User: The target is a CVNH domain-containing protein from Halomonadaceae: MKAIKVAANAAVLGTCLVSISVGAQQVPRFNVEAHCEQVASISGDSSNMLYNSCIDIEQTAYSGLKGQWSSLPANIQNHCRDVASVTGPGSYSLLESCVDMEVSAGNNRSEFSFD

The starting nanobody is: EVQLVESGGGVVQPGGSLRLSCAASGFNVIYHVMYWYRQAAGIERELIASIFNDGLTLYVDSVKGRFTISRDNSENTMYLQMNSLRAEDTGLYYCAAMMSQRDVRGTGKRFKYWGQGTLVTVSS

Co-folded model of the target and the binder:
């Protein structure tokens, strides 16, 4: 019975189309607990206070990004996803800062002059 | 009470250096993402540097390589070392810290606390 395989082929034939665009519009999924375990262990022994603070930072950043992510230009999404993944599992606080910097830069673009 | 107090601004010649300080009270800088913003005349504040709870830093291209954000946990203070200053770096420099409601008010909102700003003038 190949109804699922036919649907999968149709999803593939959704070809660089709407289906793929919808997937690209969702905020990336990072392993926040792995990231915060790294943060908590930065001094050697793991710290529960640093872990919990890290989770709070990441949760707050994720919540702020959920509502705006799909409206960001794709170049910002792609660039900032790469930036946020620099040290492994990924970080929503890095992602958010990168987005803020890129959006602000877009609003204040520099002009070049040969004068 | 959460407070951020900037200092270290002044007048400097192009190519010069300044070190800005952001003294924090009411929270511990190690547990928060902290920021430097700058505001030139006639434009909105722009985020120029961030320091994260894991020590990672992020900079806009216009300051990368010239500015360094850091913090000193024992003084509960964040810094911005600014080298190779240019006329375009002139402006008000603000520090900020991101707080969540769980850290401050116990509800599910977040907000930034801001310092008062310190003026940097790079003049030929």
């Amino acid at each position: 019975m190949k109804a699922i395989k036919v649907a999968a082929n149709a999803a593939v034939l959704g070809t660089c189309l709407v289906s793929i665009s919808v997937g690209a519009q969702q905020v990336p999924r990072f392993n926040v607990e792995a990231h915060c375990e790294q943060v908590a262990s930065i001094s050697g022994d793991s710290s529960n206070m640093l872990y919990n603070s890290c989770i709070d930072i990441e949760q707050t950043a994720y919540s702020g990004l959920k509502g705006q992510w799909s409206s960001l230009p794709a170049n910002i999404q792609n660039h900032c996803r790469d930036v946020a993944s620099v040290t492994g599992p990924g970080s929503y606080s890095l992602l958010e800062s990168c987005v803020d910097m890129e959006v602000s830069a877009g609003n204040n673009r520099s002009e070049f002059s040969f004068d | 009470e959460v407070q951020l107090v900037e200092s270290g601004g002044g007048v400097v010649q192009p190519g010069g250096s300044l070190r800005l300080s952001c003294a924090a009270s009411g929270f511990n800088v190690i547990y928060h993402v902290m920021y430097w913003y700058r505001q030139a005349a006639g434009i909105e504040r722009e985020l120029i540097a961030s320091i994260f709870n894991d020590g990672l830093t992020l900079y806009v291209d216009s300051v990368k390589g010239r500015f360094t954000i850091s913090r000193d946990n024992s003084e509960n203070t964040m810094y911005l070392q600014m080298n190779s200053l240019r006329a375009e770096d002139t402006g008000l420099y603000y520090c900020a810290a991101m707080m969540s409601q769980r850290d401050v008010r116990g509800t599910g909102k977040r907000f930034k606390y801001w310092g008062q700003g310190t003026l940097v003038t790079v003049s030929s």

How does it sit?

Model: It lies mainly against helices. Numbering each chain sequentially, CDR1 meets target M49, L50, S53 and I57, CDR2 reaches from target V39 to L94 and M101, and CDR3 forms salt bridges with target D56 and E96. All structures and outcomes here are computed predictions, plausible but unverified.

User: Binder I30 rests on target L50, and H32 grazes target I57. If we make I30L+H32I, do we lose affinity?

Model: Yes, predicted affinity falls. The candidate has no reliable placement, leaving the cause unclear.

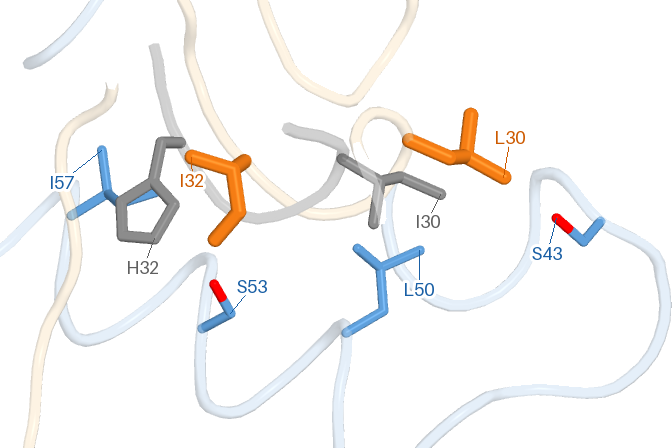
I30L+H32I is shown near target L50 and I57, with old side chains gray, new ones orange and target residues blue. Only one of the repeated predictions is pictured each time, with dashes for its possible hydrogen bonds; the text goes by what most predictions agree on, which may be fewer bonds.

User: Binder F52 contacts target S93, L94 and S97, while R102 pairs with target D56. Does F52L+R102N leave binding better or worse?

Model: Worse, as modelled, with an uncertain pose. Losing either the aromatic surface or the charge could be responsible.

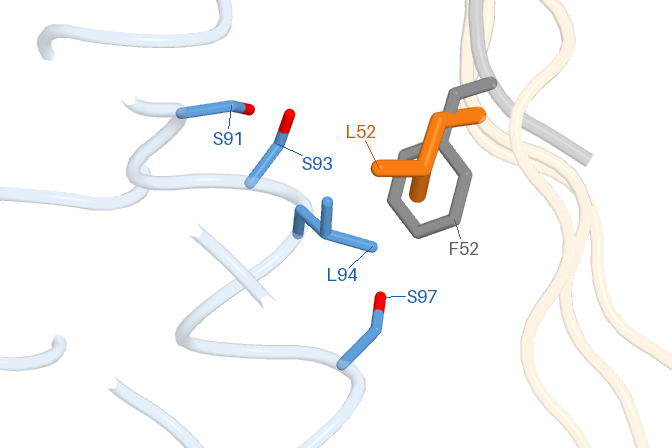
F52L is shown beside target S93, L94 and S97.

User: Binder N53 touches target V39 and I57, and L58 touches target V83, S97, C98 and M101. What is your verdict on N53L+L58M?

Model: A predicted help, and both carry forward. L53 adds target L50, S53 and C54, while M58 trades target V83 for L94. Broader hydrophobic packing may outweigh the losses elsewhere, including a hydrogen bond to target S53 and the D56 salt bridge.

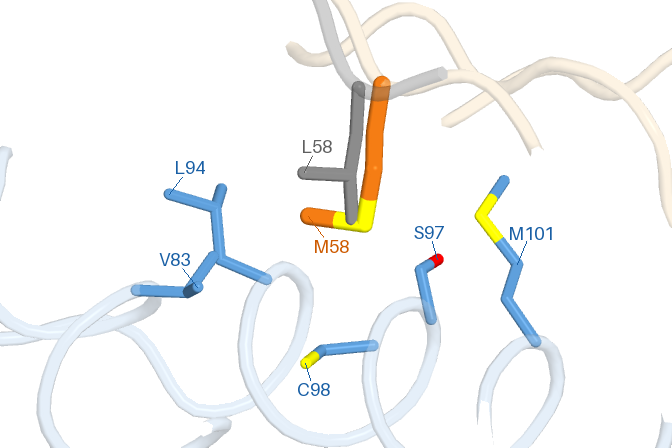
L58M is shown among target V83, L94, S97, C98 and M101.

User: Binder Y31 lies against target M49, L50 and S53. Would Y31F+M58A, which also changes that new methionine, hurt binding?

Model: Yes, it's predicted to hurt badly, and no dependable pose emerges. Alanine probably leaves a gap, though the substitutions aren't separated.

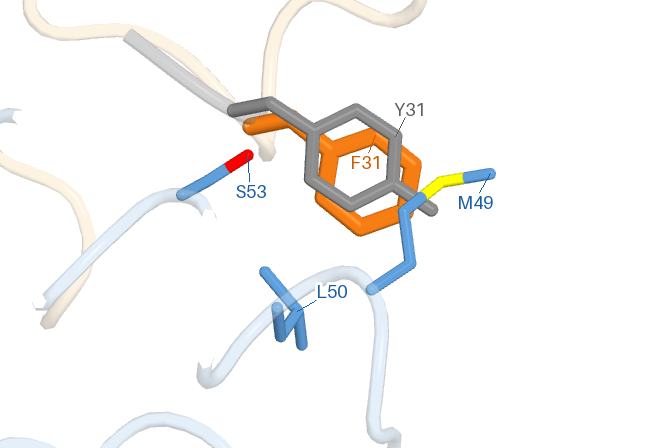
Y31F is shown beside target M49, L50 and S53.

User: Binder S100 now only brushes target D56. Would changing it along with that tyrosine, as Y31I+S100E, strengthen the grip?

Model: No, the modelled grip weakens greatly. The placement is uncertain, but glutamate might repel target D56.

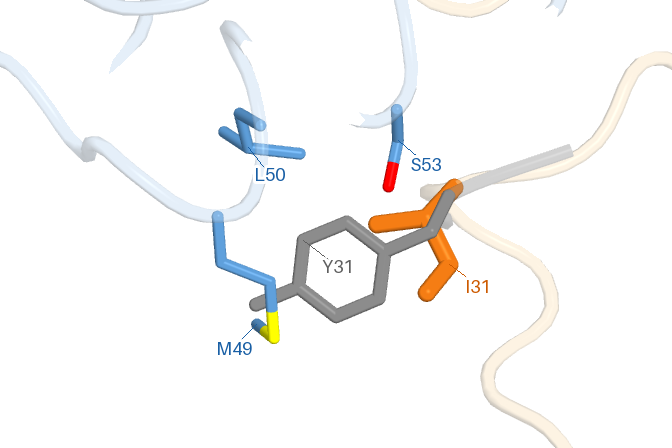
Y31I is shown beside target M49, L50 and S53.

User: If we make Y31Q alone, against the same three target residues, do we lose affinity?

Model: No, predicted affinity is about the same, though Y31 stays. Glutamine only skims that patch, while binder S100 gains contact with target T60. The ring appears dispensable here.

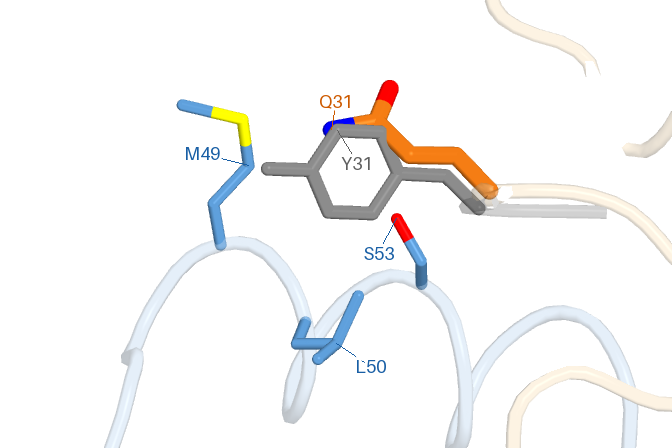
Y31Q is shown beside target M49, L50 and S53.

User: Binder N28 has no stable contact, and I30 now barely reaches target L50. Is N28D+I30F better or worse than the best design so far?

Model: Far better in predicted binding, so both are kept. The contacts don't explain it: D28 still has no steady partner, and F30 only grazes target L50.

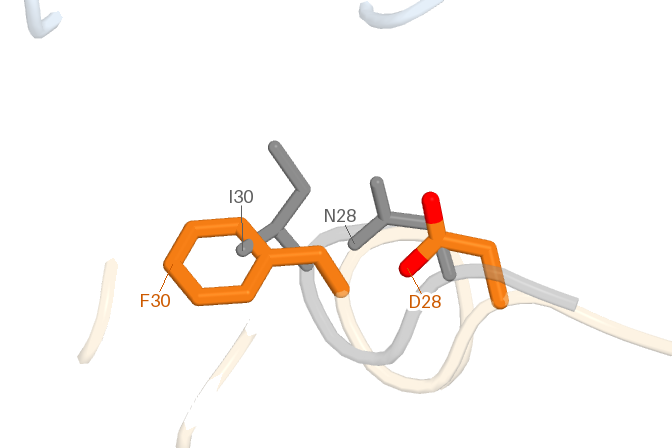
N28D+I30F is shown with no target residue close enough to draw.

User: Binder L56 skims target V86, T87 and L94, and Y31 retains its patch. Is Y31L+L56I a help, a hindrance or neither?

Model: A hindrance, by prediction. L31 keeps the tyrosine's partners and I56 settles against target L94, so the contacts offer no clear reason.

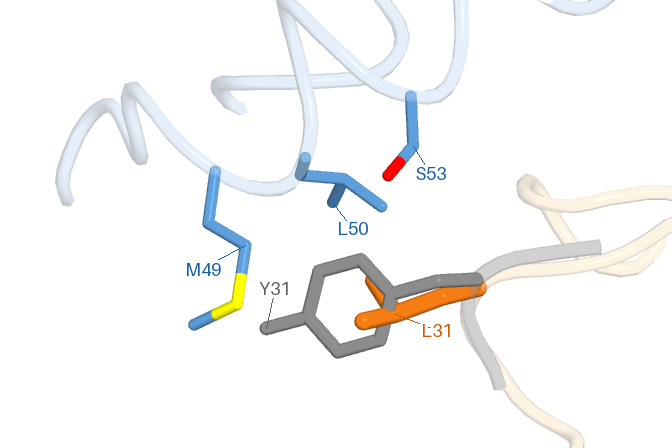
Y31L is shown beside target M49, L50 and S53.

User: Binder R110 touches target T60 and G64 and pairs with E96. Would L56M+R110L, again changing that lightly engaged leucine, hurt?

Model: Yes, binding is expected to suffer greatly. M56 meets target V86 and L94, but L110 keeps only target T60. The lost salt bridge is a plausible cause.

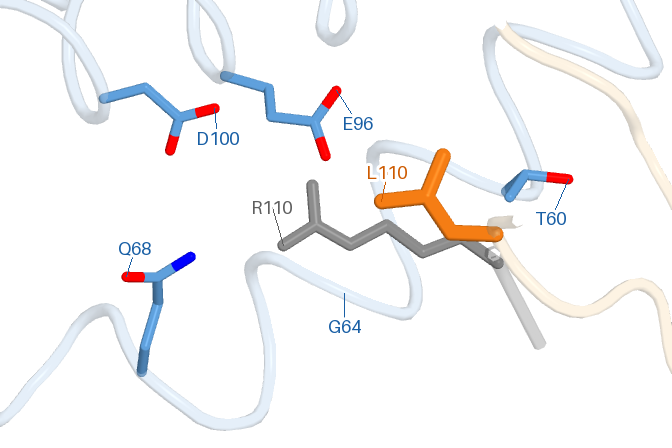
R110L is shown near target T60, G64 and E96.

User: In the best design so far, binder R102 again pairs with target D56, and S100 brushes target D56 and T60. Would S100H+R102M strengthen the grip?

Model: No, the predicted grip is much weaker. H100 leans on target D56, but M102 has no lasting contact. That packing probably cannot replace the charge pair.

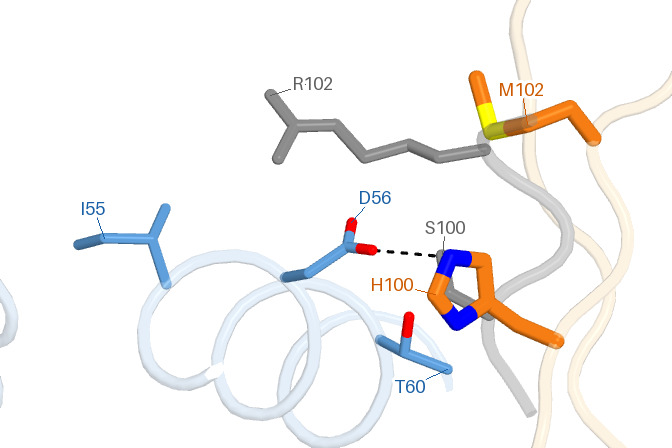
S100H+R102M is shown near target I55, D56 and T60.

User: Binder L53 sits among target V39, L50, S53, C54 and I57. If we make L53M, do we lose affinity?

Model: No, we gain predicted affinity, and M53 carries forward. It keeps those partners except target L50. Binder Y37 gains a hydrogen bond to target D100, L47 also reaches that aspartate, and M98 meets target I57, although binder D54 and R110 lose some packing. Flexible, unbranched methionine may let the whole nanobody settle differently.

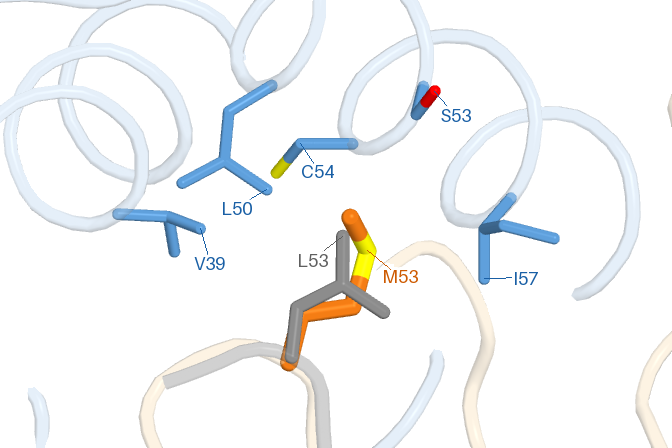
L53M is shown among target V39, L50, S53, C54 and I57.

User: Binder Y35 lightly touches target E96 and S97, and Y31 covers its usual patch. Does Y31Q+Y35R leave binding better or worse?

Model: Far worse, as computed. Q31 retains only target L50. R35 bonds to target S97 and pairs with D100, but binder Y37 and L47 lose contacts there. Since Y31Q alone is neutral in an earlier background, suspicion falls on arginine disturbing its neighbours.

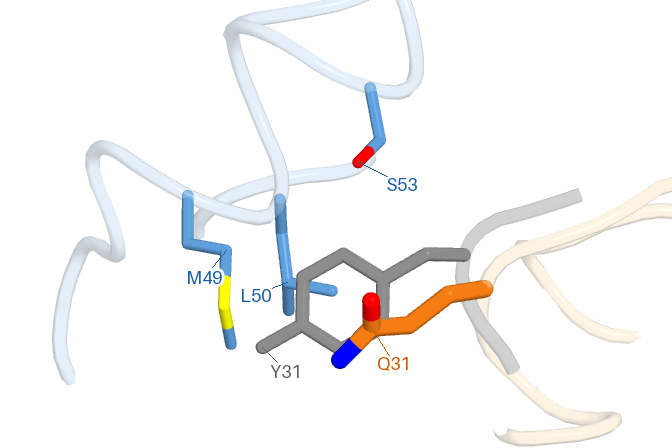
Y31Q is shown near target M49, L50 and S53.

User: Binder M98 lies on target I57, T60 and A61. What is your verdict on M98H?

Model: A predicted hindrance. Histidine keeps those partners and hydrogen-bonds to target E96, but binder K112 loses its salt bridge to that glutamate. Binder Y37 also loses target D100, and M53 loses target I57. The new bond seems to cost more than it returns.

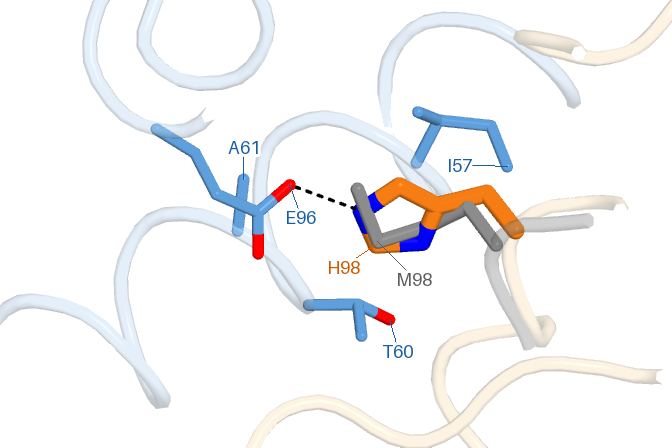
M98H is shown beside target I57, T60, A61 and E96.

User: Would Y35S hurt, given that tyrosine's light contact with target E96 and S97?

Model: Yes, it's predicted to hurt severely, leaving no trustworthy pose. The ring may support the surrounding binding surface despite touching little of the target.

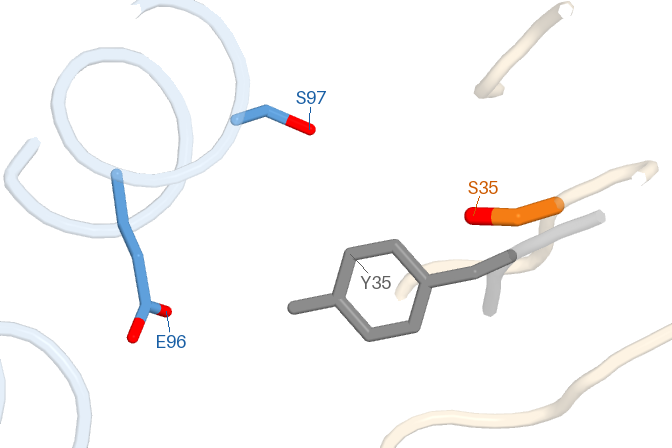
Y35S is shown beside target E96 and S97.

User: Binder F52 still covers target S93, L94 and S97, with L56 skimming target V86, T87 and L94. Would F52Y+L56S strengthen the grip?

Model: No, modelled binding weakens sharply, and the pose is unresolved. Both add hydroxyls near target L94, which may prefer nonpolar company.

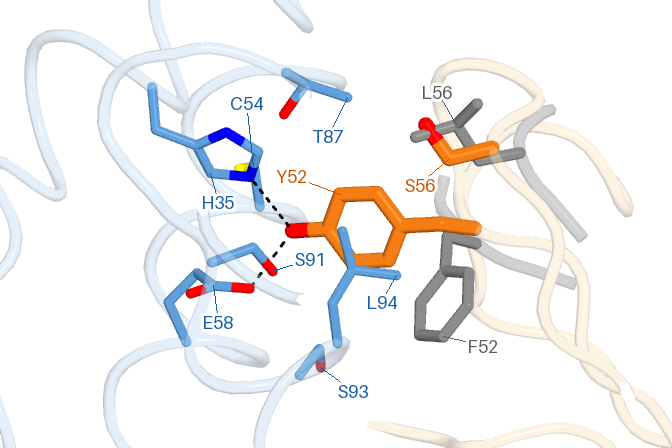
F52Y+L56S is shown with target residues including T87, S93 and L94.

User: Binder V33 touches target I57, and M98 spans target I57, T60 and A61. If we make V33W+M98L, do we lose affinity?

Model: Yes, predicted affinity falls steeply. Without a reliable pose, crowding by tryptophan is only a guess, and leucine's branching could also matter.

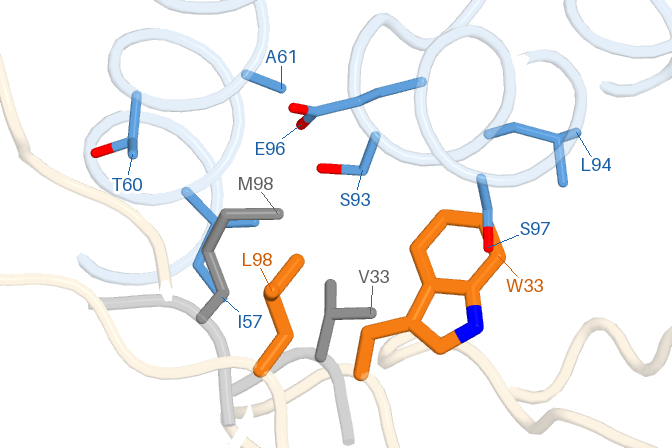
V33W+M98L is shown with target residues including I57, T60 and A61.

User: Binder H32 now rests on target I57, while D103 has no steady partner. Does H32R+D103E leave binding better or worse?

Model: Better, by prediction, and both are kept. R32 still contacts target I57 and E103 remains unengaged, so their contacts don't explain the gain.

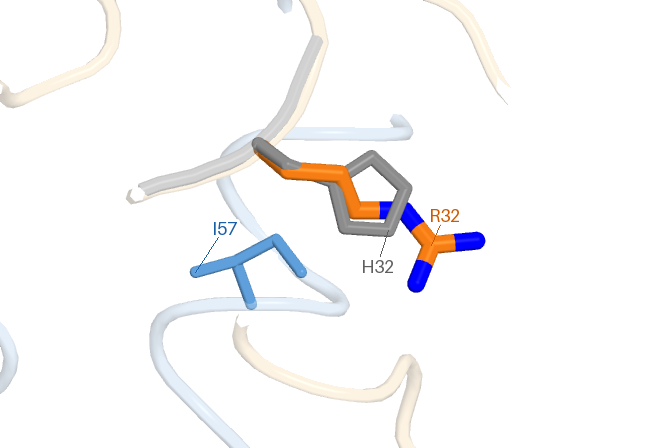
H32R is shown beside target I57.

User: Which design ranks highest overall?

Model: The one carrying N28D+I30F+H32R+N53M+L58M+D103E, predicted to bind far better than the start, with a confidently modelled interface: EVQLVESGGGVVQPGGSLRLSCAASGFDVFYRVMYWYRQAAGIERELIASIFMDGLTMYVDSVKGRFTISRDNSENTMYLQMNSLRAEDTGLYYCAAMMSQREVRGTGKRFKYWGQGTLVTVSS

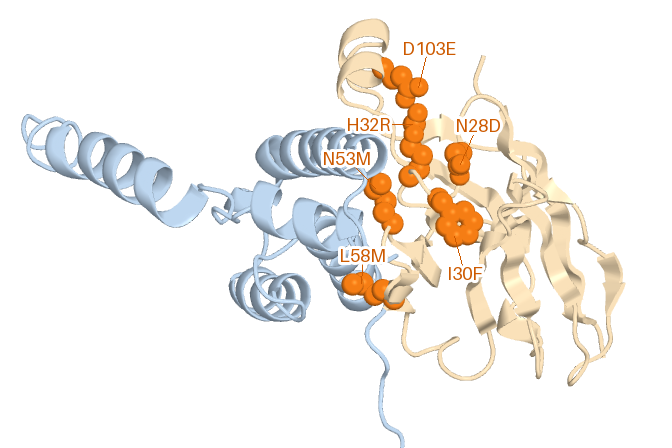
The whole final complex shows the target pale blue, the binder pale orange and side chains differing from the start as orange spheres.

User: What does this target want from a binder?

Model: The predictions favor a hydrophobic centre with flexible side chains. Binder M53 fits among target V39, L50 and I57, with V33 and M98 also on target I57. Binder F52 and M58 cover target L94 and S97, while framework L47 and V60 meet target M101.

Around that centre, they favor polar partners for the target's acids: in the final design, binder Y35 and K112 engage target E96, and Y37 bonds to target D100. The CDR3 backbone also hydrogen-bonds to target T60. The binder pairs D28 with F30, and R32 with E103, are favored for unclear reasons, and position 31 can tolerate glutamine.

They disfavor serine or arginine at binder position 35 and histidine at 98. On the less certain evidence of paired substitutions, they also disfavor removing binder R102 or R110, shrinking M58, enlarging V33, putting an acid near target D56, or adding polar groups around target L94.